Mutating a nanobody against the toxin RelE

The binder covers a surface of the bacterial addiction module toxin RelE where helices, beta strands and loops meet. The patch mixes nonpolar side chains with charged and polar ones, and part of a strand's backbone is open to hydrogen bonding.

The target sequence is: MRVISRKILRDFYSIPKYSDSKIPIEVWFKETSKAFWKSPSDIKEKYRNASFLKDNRIIFNIHGNKYRLIVKIHYNLQTVFIRFIGTHEQYDKIDAEVI

The binder, a 125-residue nanobody, starts as: QVQLVESGGGSVQAGGSLRLSCAASGQFSDLLIMGWFRQAPGKEREGVAALNVRDGSTYYADSVKGRFTVSLDNAKNTVYLQMNSLKPEDTALYYCAATEAFGEYRLPRKIYNYWGQGTQVTVSA

Folding the sequences together gives this model.
Amino acid sequence: MRVISRKILRDFYSIPKYSDSKIPIEVWFKETSKAFWKSPSDIKEKYRNASFLKDNRIIFNIHGNKYRLIVKIHYNLQTVFIRFIGTHEQYDKIDAEVI
Amino acid sequence: QVQLVESGGGSVQAGGSLRLSCAASGQFSDLLIMGWFRQAPGKEREGVAALNVRDGSTYYADSVKGRFTVSLDNAKNTVYLQMNSLKPEDTALYYCAATEAFGEYRLPRKIYNYWGQGTQVTVSA
Repeated sequence: MRVISRKILRDFYSIPKYSDSKIPIEVWFKETSKAFWKSPSDIKEKYRNASFLKDNRIIFNIHGNKYRLIVKIHYNLQTVFIRFIGTHEQYDKIDAEVI
Repeated sequence: QVQLVESGGGSVQAGGSLRLSCAASGQFSDLLIMGWFRQAPGKEREGVAALNVRDGSTYYADSVKGRFTVSLDNAKNTVYLQMNSLKPEDTALYYCAATEAFGEYRLPRKIYNYWGQGTQVTVSA
């Protein structure tokens, strides 16, 4: 899958207080970049704790429950768009269905 | 911690221009998005413009697009809002805000961790 963009992820984990997200985010990025996901089922096999929302939105847990990563997937384009990256507390303040 | 101080508010005739400044002090490296919000009397605080301080990407509300420009001076840790073609409906208290989270500039105001005290902009007919 093409991930748009790695820069968003690097900018986040380069914030000193979120530096513990670097390795988990890079693992997710590496796995997702190599993946050929055709459907939500393919993702669920790898990421059992991911949440699946309307409009091909997916919430990944990063570093246990500490961070949330929200993406929008275009399966036909094999492309993943980063919509949000933040702490669990920051995630609780947004509507993931529409971000 | 980060402190935000706005300046540059004032009174101007319709069609005029103002430039707002937001100086950030403290741990600027903690920030990812800086934005401008405004609140007219009796209304909810609304997002106006935002900037990713790492790459300079900008976002605008439809009501200000083409009239307002947000920019960053990294050397001074200062974000500017250039407001052109001002209208009476732009009259509001303008706030600088910042967050460490990534999202579009339409992030809920609750996700912004740092706020200035605001600067008044008044546009006369």

Residues are numbered sequentially along each chain, without antibody numbering. All structures and binding effects here are model predictions, and experiments might show something different.

Of the nanobody's three binding loops, CDR3 makes most of the starting contacts. Its Phe102 lies against target Ile8, Arg83 and Ile85 and forms a backbone hydrogen bond with Ile85, while its Glu100 and Glu104 form salt bridges with target Lys17 and Arg83. Each mutant is compared with the baseline, the best design so far, which at first is the starting sequence.

Binding is evaluated for I111T, which is predicted to hurt it badly. In the baseline, binder Ile111 in CDR3 rests on target Gln90 and Ile94. Threonine is smaller and more polar, so it probably covers Ile94 less well. The mutant has no reliable docked structure in which to check this, and it is dropped.

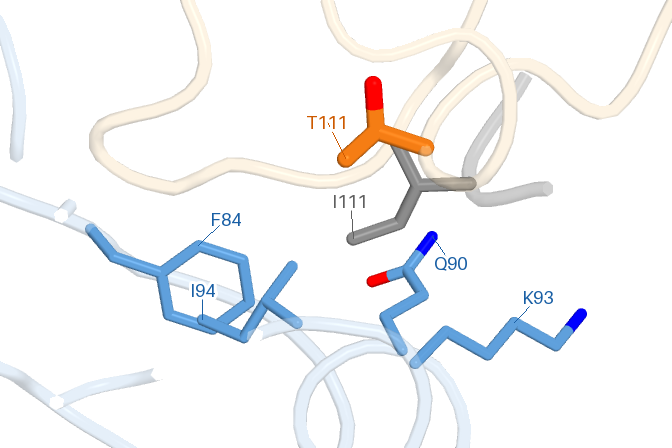
I111T, laid onto the earlier design's pose near target Phe84, Gln90, Lys93 and Ile94, with the old side chain gray, the new one orange and target residues blue. Dashes in these pictures mark polar contacts in a single prediction; some don't hold up in repeat predictions, and the text doesn't count them.

The next mutant, F102M with N113D, is expected to bind far less strongly than the baseline. Methionine replaces the rigid ring of binder Phe102 with a flexible chain, and aspartate adds a charge where binder Asn113, also in CDR3, only grazes target Gln90. No binding position is predicted with confidence. Losing the ring is a plausible cause, but the pair cannot be separated here.

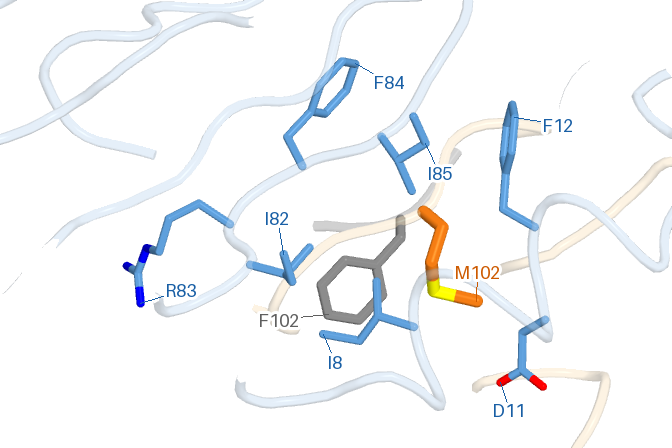
F102M among target Ile8, Asp11, Phe12 and residues Ile82 to Ile85.

Carrying N52G and F102M, the binder forms a predicted interaction that is weaker than the baseline's. Binder Asn52 in CDR2 only brushes target Asp11, and glycine removes that side chain while loosening the backbone. The placement is again uncertain. Both mutants with Met102 lose ground, which casts suspicion on methionine without isolating it.

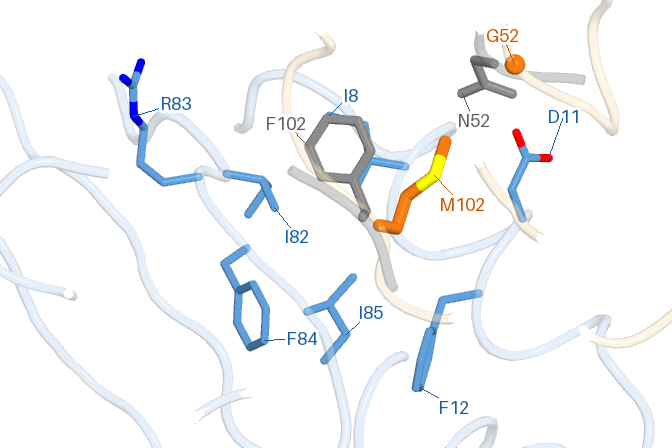
F102M and N52G, with target Ile8, Asp11, Phe12 and residues Ile82 to Ile85.

With S29I, the binder is predicted to bind much worse than the baseline. Binder Ser29 in CDR1 sits at the fringe of target Ile15 and Pro16. Isoleucine might seem a good match for these nonpolar neighbors, yet the mutant finds no convincing place on the target. So light an original contact does not explain a loss this large.

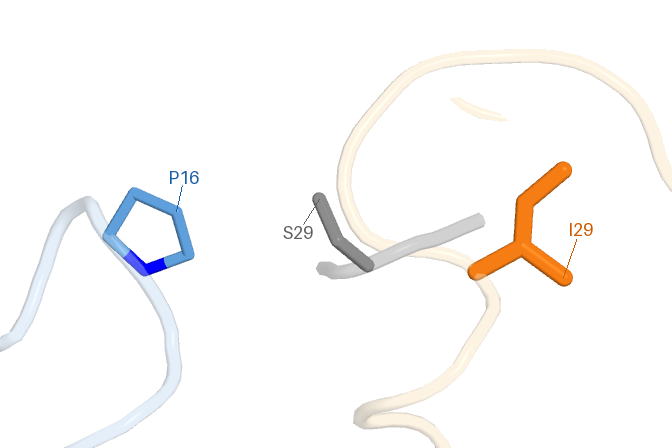
S29I, laid onto the earlier design's pose beside target Pro16.

Consider Y105N. It sharply lowers predicted binding. Binder Tyr105 in CDR3 has no lasting contact with the target, and with the smaller, polar asparagine there the complex is too uncertain to read. The contacts offer no explanation, although the ring could be helping to shape the loop.

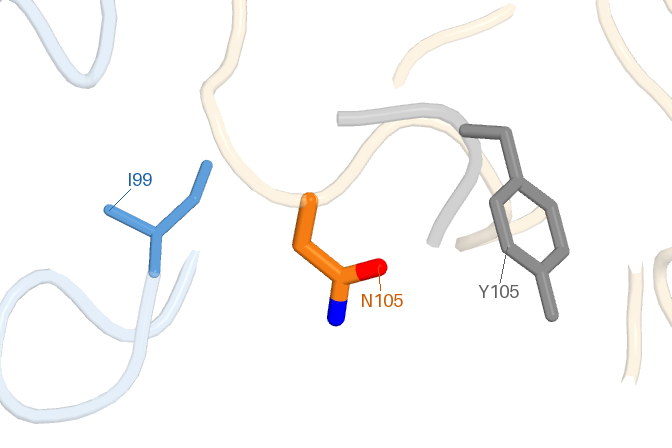
Y105N, laid onto the earlier design's pose near target Ile99.

Evaluating Y114W shows a large drop in computed binding. Binder Tyr114, at the end of CDR3, only skims target Lys17. Tryptophan is bulkier and lacks the hydroxyl, and the mutant has no dependable docking. It may fit poorly here, but the contacts do not establish that.

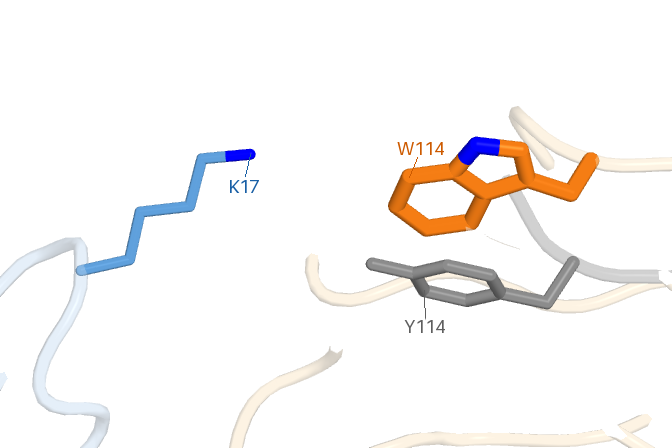
Y114W next to target Lys17.

The F102E mutant is modelled as binding far less strongly than the baseline. Binder Phe102 covers target Ile8, Ile85 and part of Arg83, whereas with glutamate no trustworthy arrangement emerges. This change stands alone, so the loss belongs to position 102. Burying a carboxylate against isoleucines is probably costly, even with an arginine nearby.

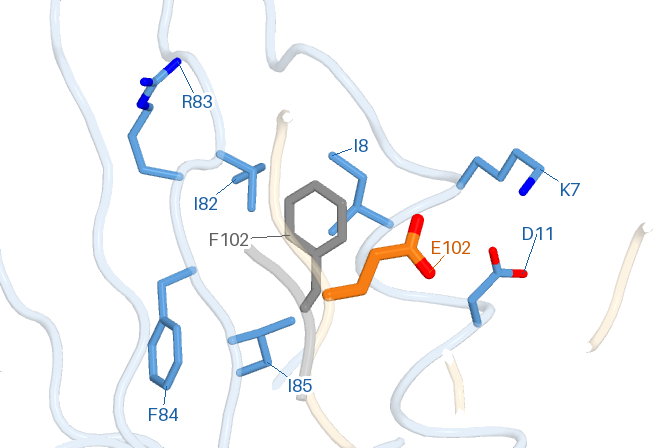
F102E with target Lys7, Ile8, Asp11 and residues Ile82 to Ile85.

When the binder carries G103S and P108N, its predicted interaction is weaker than that of the baseline. Both sites are in CDR3, where Gly103 lightly touches target Arg83 and Pro108 rests on target Ile94. The mutant's position is unresolved. Replacing glycine and proline alters the shapes a loop can adopt, and either change could be responsible. The starting design remains the baseline.

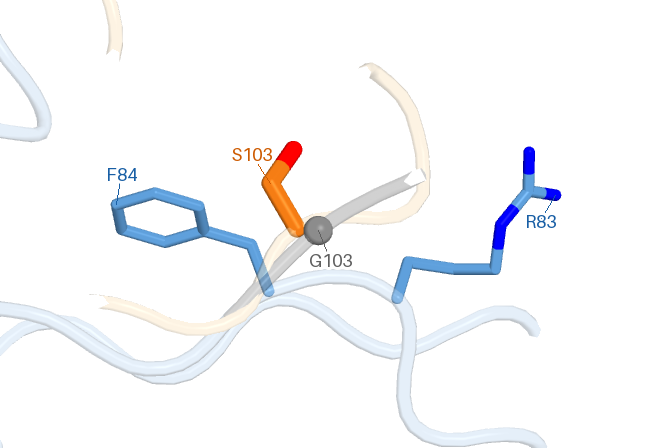
G103S beside target Arg83 and Phe84.

Carrying G103S and Y105N, the binder is predicted to bind far better than the baseline. Binder Ser103 now lies against target Ile99, and Asn105 both touches Ile99 and hydrogen bonds to the backbone of target Val98. Asparagine's amide suits such a backbone partner. In CDR1, Asp30 gains contact with target Ile15, and Leu32 with Phe12 and Ile15. Binder Glu104 loses its salt bridge with target Arg83, Pro108 leaves target Ile94, and Asp55 no longer sits close to the like charge of target Asp11.

Y105N was harmful alone, so its effect depends on Ser103, perhaps because the two together let the loop settle against the target's C-terminal end. G103S has not been tried alone. Both mutations enter the baseline.

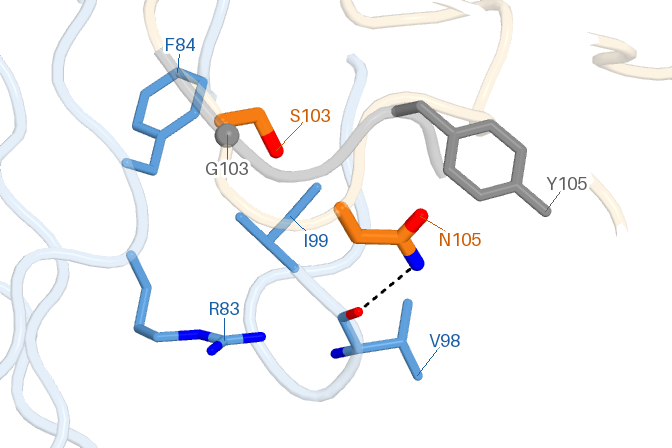
Y105N and G103S with target Arg83, Phe84, Val98 and Ile99, the old binder laid onto the new pose.

Now take N113D. It improves predicted binding. Where binder Asn113 hardly reached target Gln90, Asp113 hydrogen bonds to it and forms a salt bridge with target Lys93. A carboxylate appears well suited to this polar face of the helix. The mutation, seen earlier only alongside F102M and on the starting design, is kept.

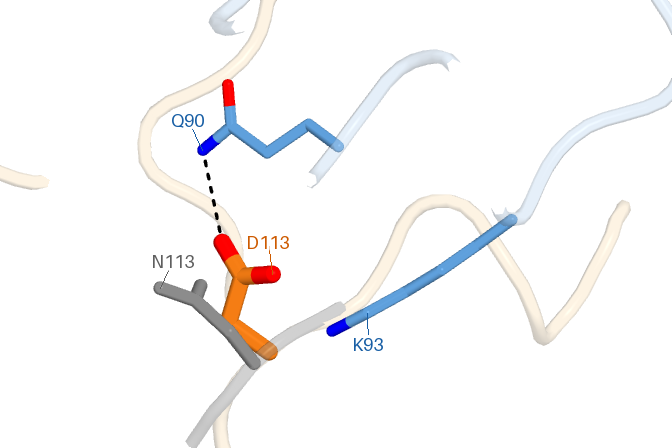
N113D with target Gln90 and Lys93.

Binding is next evaluated for F102Y with E104D, and the prediction is that the pair hurts it. Binder Tyr102 keeps the contacts that phenylalanine has in this baseline, with target Ile8, Ile82, Arg83 and Ile85, including the backbone bond to Ile85. Binder Asp104, like Glu104, lies against Arg83 and bonds to its backbone, and it adds a salt bridge there. These contacts do not account for the decline. A hydroxyl in nonpolar surroundings may carry a cost, but so may the shorter acid. Neither is kept.

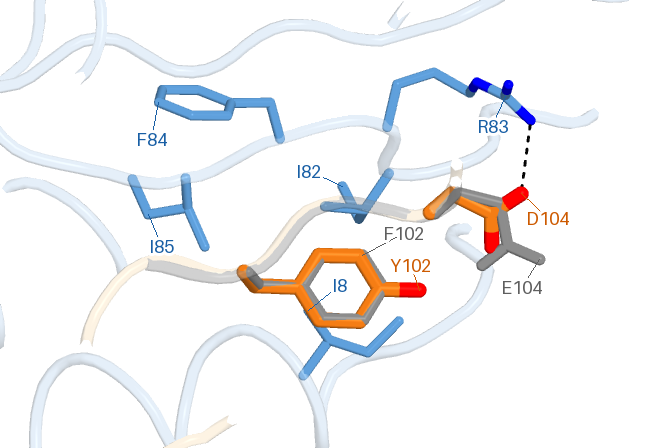
F102Y and E104D with target Ile8 and residues Ile82 to Ile85.

For F102I with I111F, predicted binding is much weaker than the baseline's. Binder Ile102 retains target Ile8 and Ile85, along with the backbone bond, but loses Ile82 and Arg83. Binder Phe111 extends beyond target Ile94 to Phe84 and Ile99. Binder Asp55 also gains a salt bridge and packing with target Lys7, while again approaching the like-charged Asp11. The new contacts do not rescue the mutant. Thinner coverage of the strand or crowding by the larger residue at 111 could each contribute.

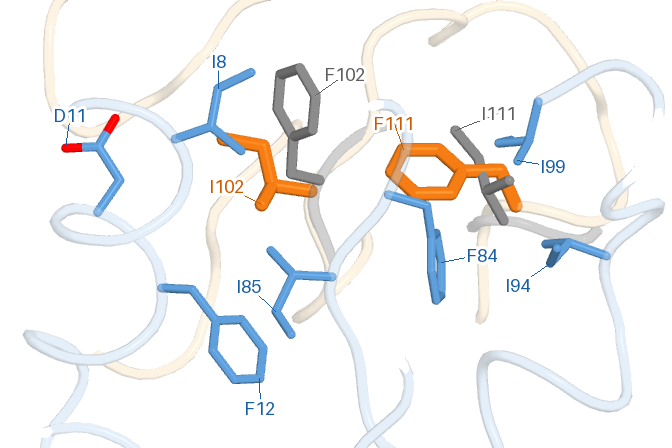
F102I and I111F with target Ile8, Asp11, Phe12, Phe84, Ile85, Ile94 and Ile99.

With S103Y, the modelled interaction is far weaker than that of the baseline. Binder Ser103 fits against target Ile99, but with tyrosine the binder has no well-defined position. The likely reading is that there is too little room for a ring between the loop and the target.

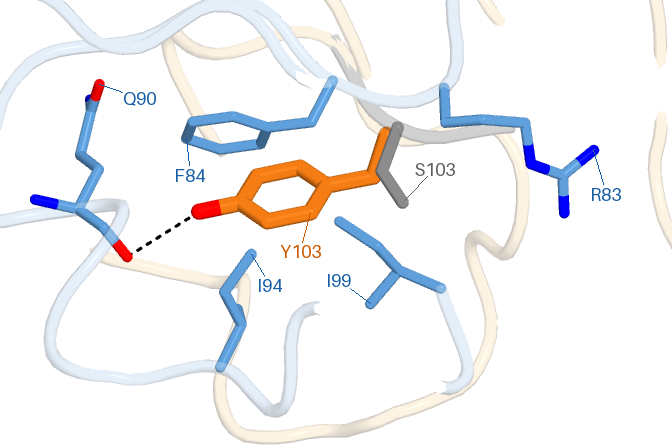
S103Y with target Arg83, Phe84, Gln90, Ile94 and Ile99.

Carrying E104R and D113E, the binder is expected to bind better than the baseline. Binder Arg104 preserves the packing and backbone hydrogen bond with target Arg83, although it brings two positive charges together. Glutamate, aspartate and arginine all make these contacts, which suggests that charge pairing is not the main job of this position. Binder Glu113 keeps the hydrogen bond to target Gln90 and now packs against it too, but gives up the salt bridge with Lys93. The contacts do not clearly explain the gain, and neither mutation can be credited alone. Both join the baseline.

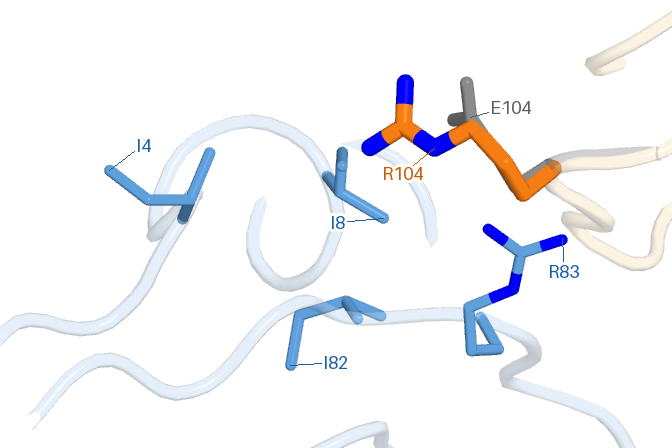
E104R with target Ile4, Ile8, Ile82 and Arg83.

Turn to S103N. It greatly reduces predicted binding. In this baseline, binder Ser103 only lightly touches target Arg83, Phe84 and Ile99, whereas Asn103 presses on Phe84. Binder Pro108 gains contact with target Val98, but packing is lost between binder Glu100 and target Tyr18, Asn105 and Ile99, and Lys110 and Lys93. Even this modest increase in size seems to displace the loop, in keeping with the tyrosine result.

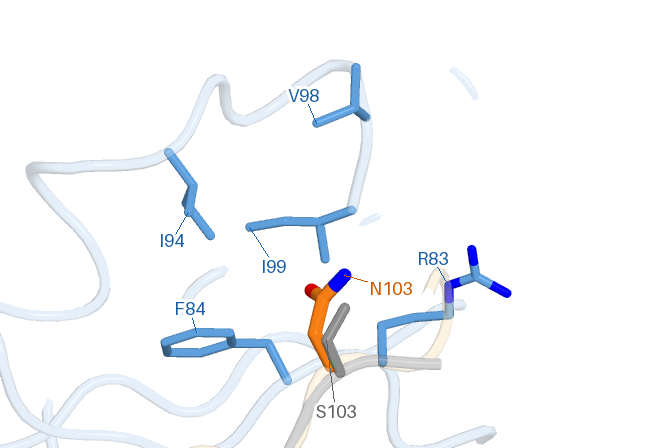
S103N with target Arg83, Phe84, Ile94, Val98 and Ile99.

Evaluated together, F102Y and N105T hurt predicted binding. Binder Tyr102 keeps the ring's contacts and backbone bond and adds packing on target Ile85. Binder Thr105 still touches target Ile99 but lacks the hydrogen bond that Asn105 makes to the Val98 backbone. That missing bond is a plausible cause, though tyrosine has now appeared in two weaker mutants and may share the blame. The baseline stands.

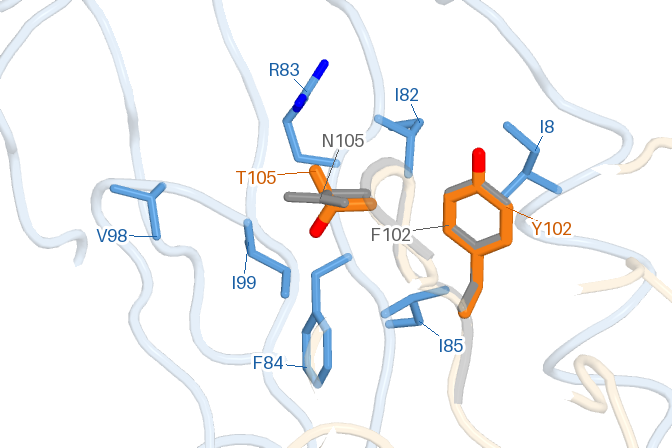
F102Y and N105T with target Ile8, residues Ile82 to Ile85, Val98 and Ile99.

The best design overall differs from the start by G103S, E104R, Y105N and N113E, all in CDR3. Its modelled interface is confident, and it is predicted to bind far better than the starting nanobody.

Its sequence is: QVQLVESGGGSVQAGGSLRLSCAASGQFSDLLIMGWFRQAPGKEREGVAALNVRDGSTYYADSVKGRFTVSLDNAKNTVYLQMNSLKPEDTALYYCAATEAFSRNRLPRKIYEYWGQGTQVTVSA

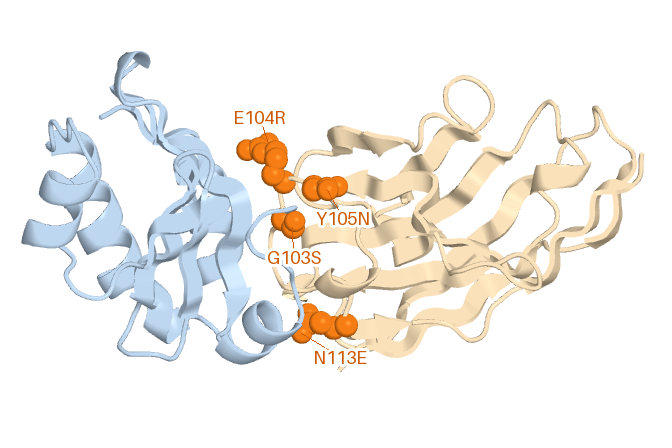
The whole final complex, with the target pale blue, the binder pale orange and the side chains that differ from the start as orange spheres.

Against this target, the predictions favor a CDR3 that lies along the exposed strand, with backbone hydrogen bonds from binder position 102 to target Ile85 and from 104 to Arg83. Phenylalanine is preferred at 102, covering target Ile8, Ile82 and Arg83, while 104 can hold arginine despite the like charge. Small Ser103 and Asn105 are favored as a pair, with the amide reaching the backbone of target Val98. Along the neighboring helix, the favored binder residues are isoleucine at 111 against target Ile94 and an acid at 113 that hydrogen bonds to Gln90. Unchanged binder residues complete the interface: Glu100 meets target Lys17 and Tyr18, Ala101 meets Phe84 and Gln90, Lys110 meets Lys93, and Asp30, Leu32 and Arg54 cover the stretch from Asp11 to Ile15.

The predictions argue against glutamate at binder position 102, and no mutant replacing that phenylalanine improves on its baseline. They also disfavor residues larger than serine at 103, threonine at 111, Asn105 without Ser103, and the bulkier Ile29 and Trp114 at the rim. An extra salt bridge or contact is no guarantee of better predicted binding here, and neighboring loop mutations are best judged together.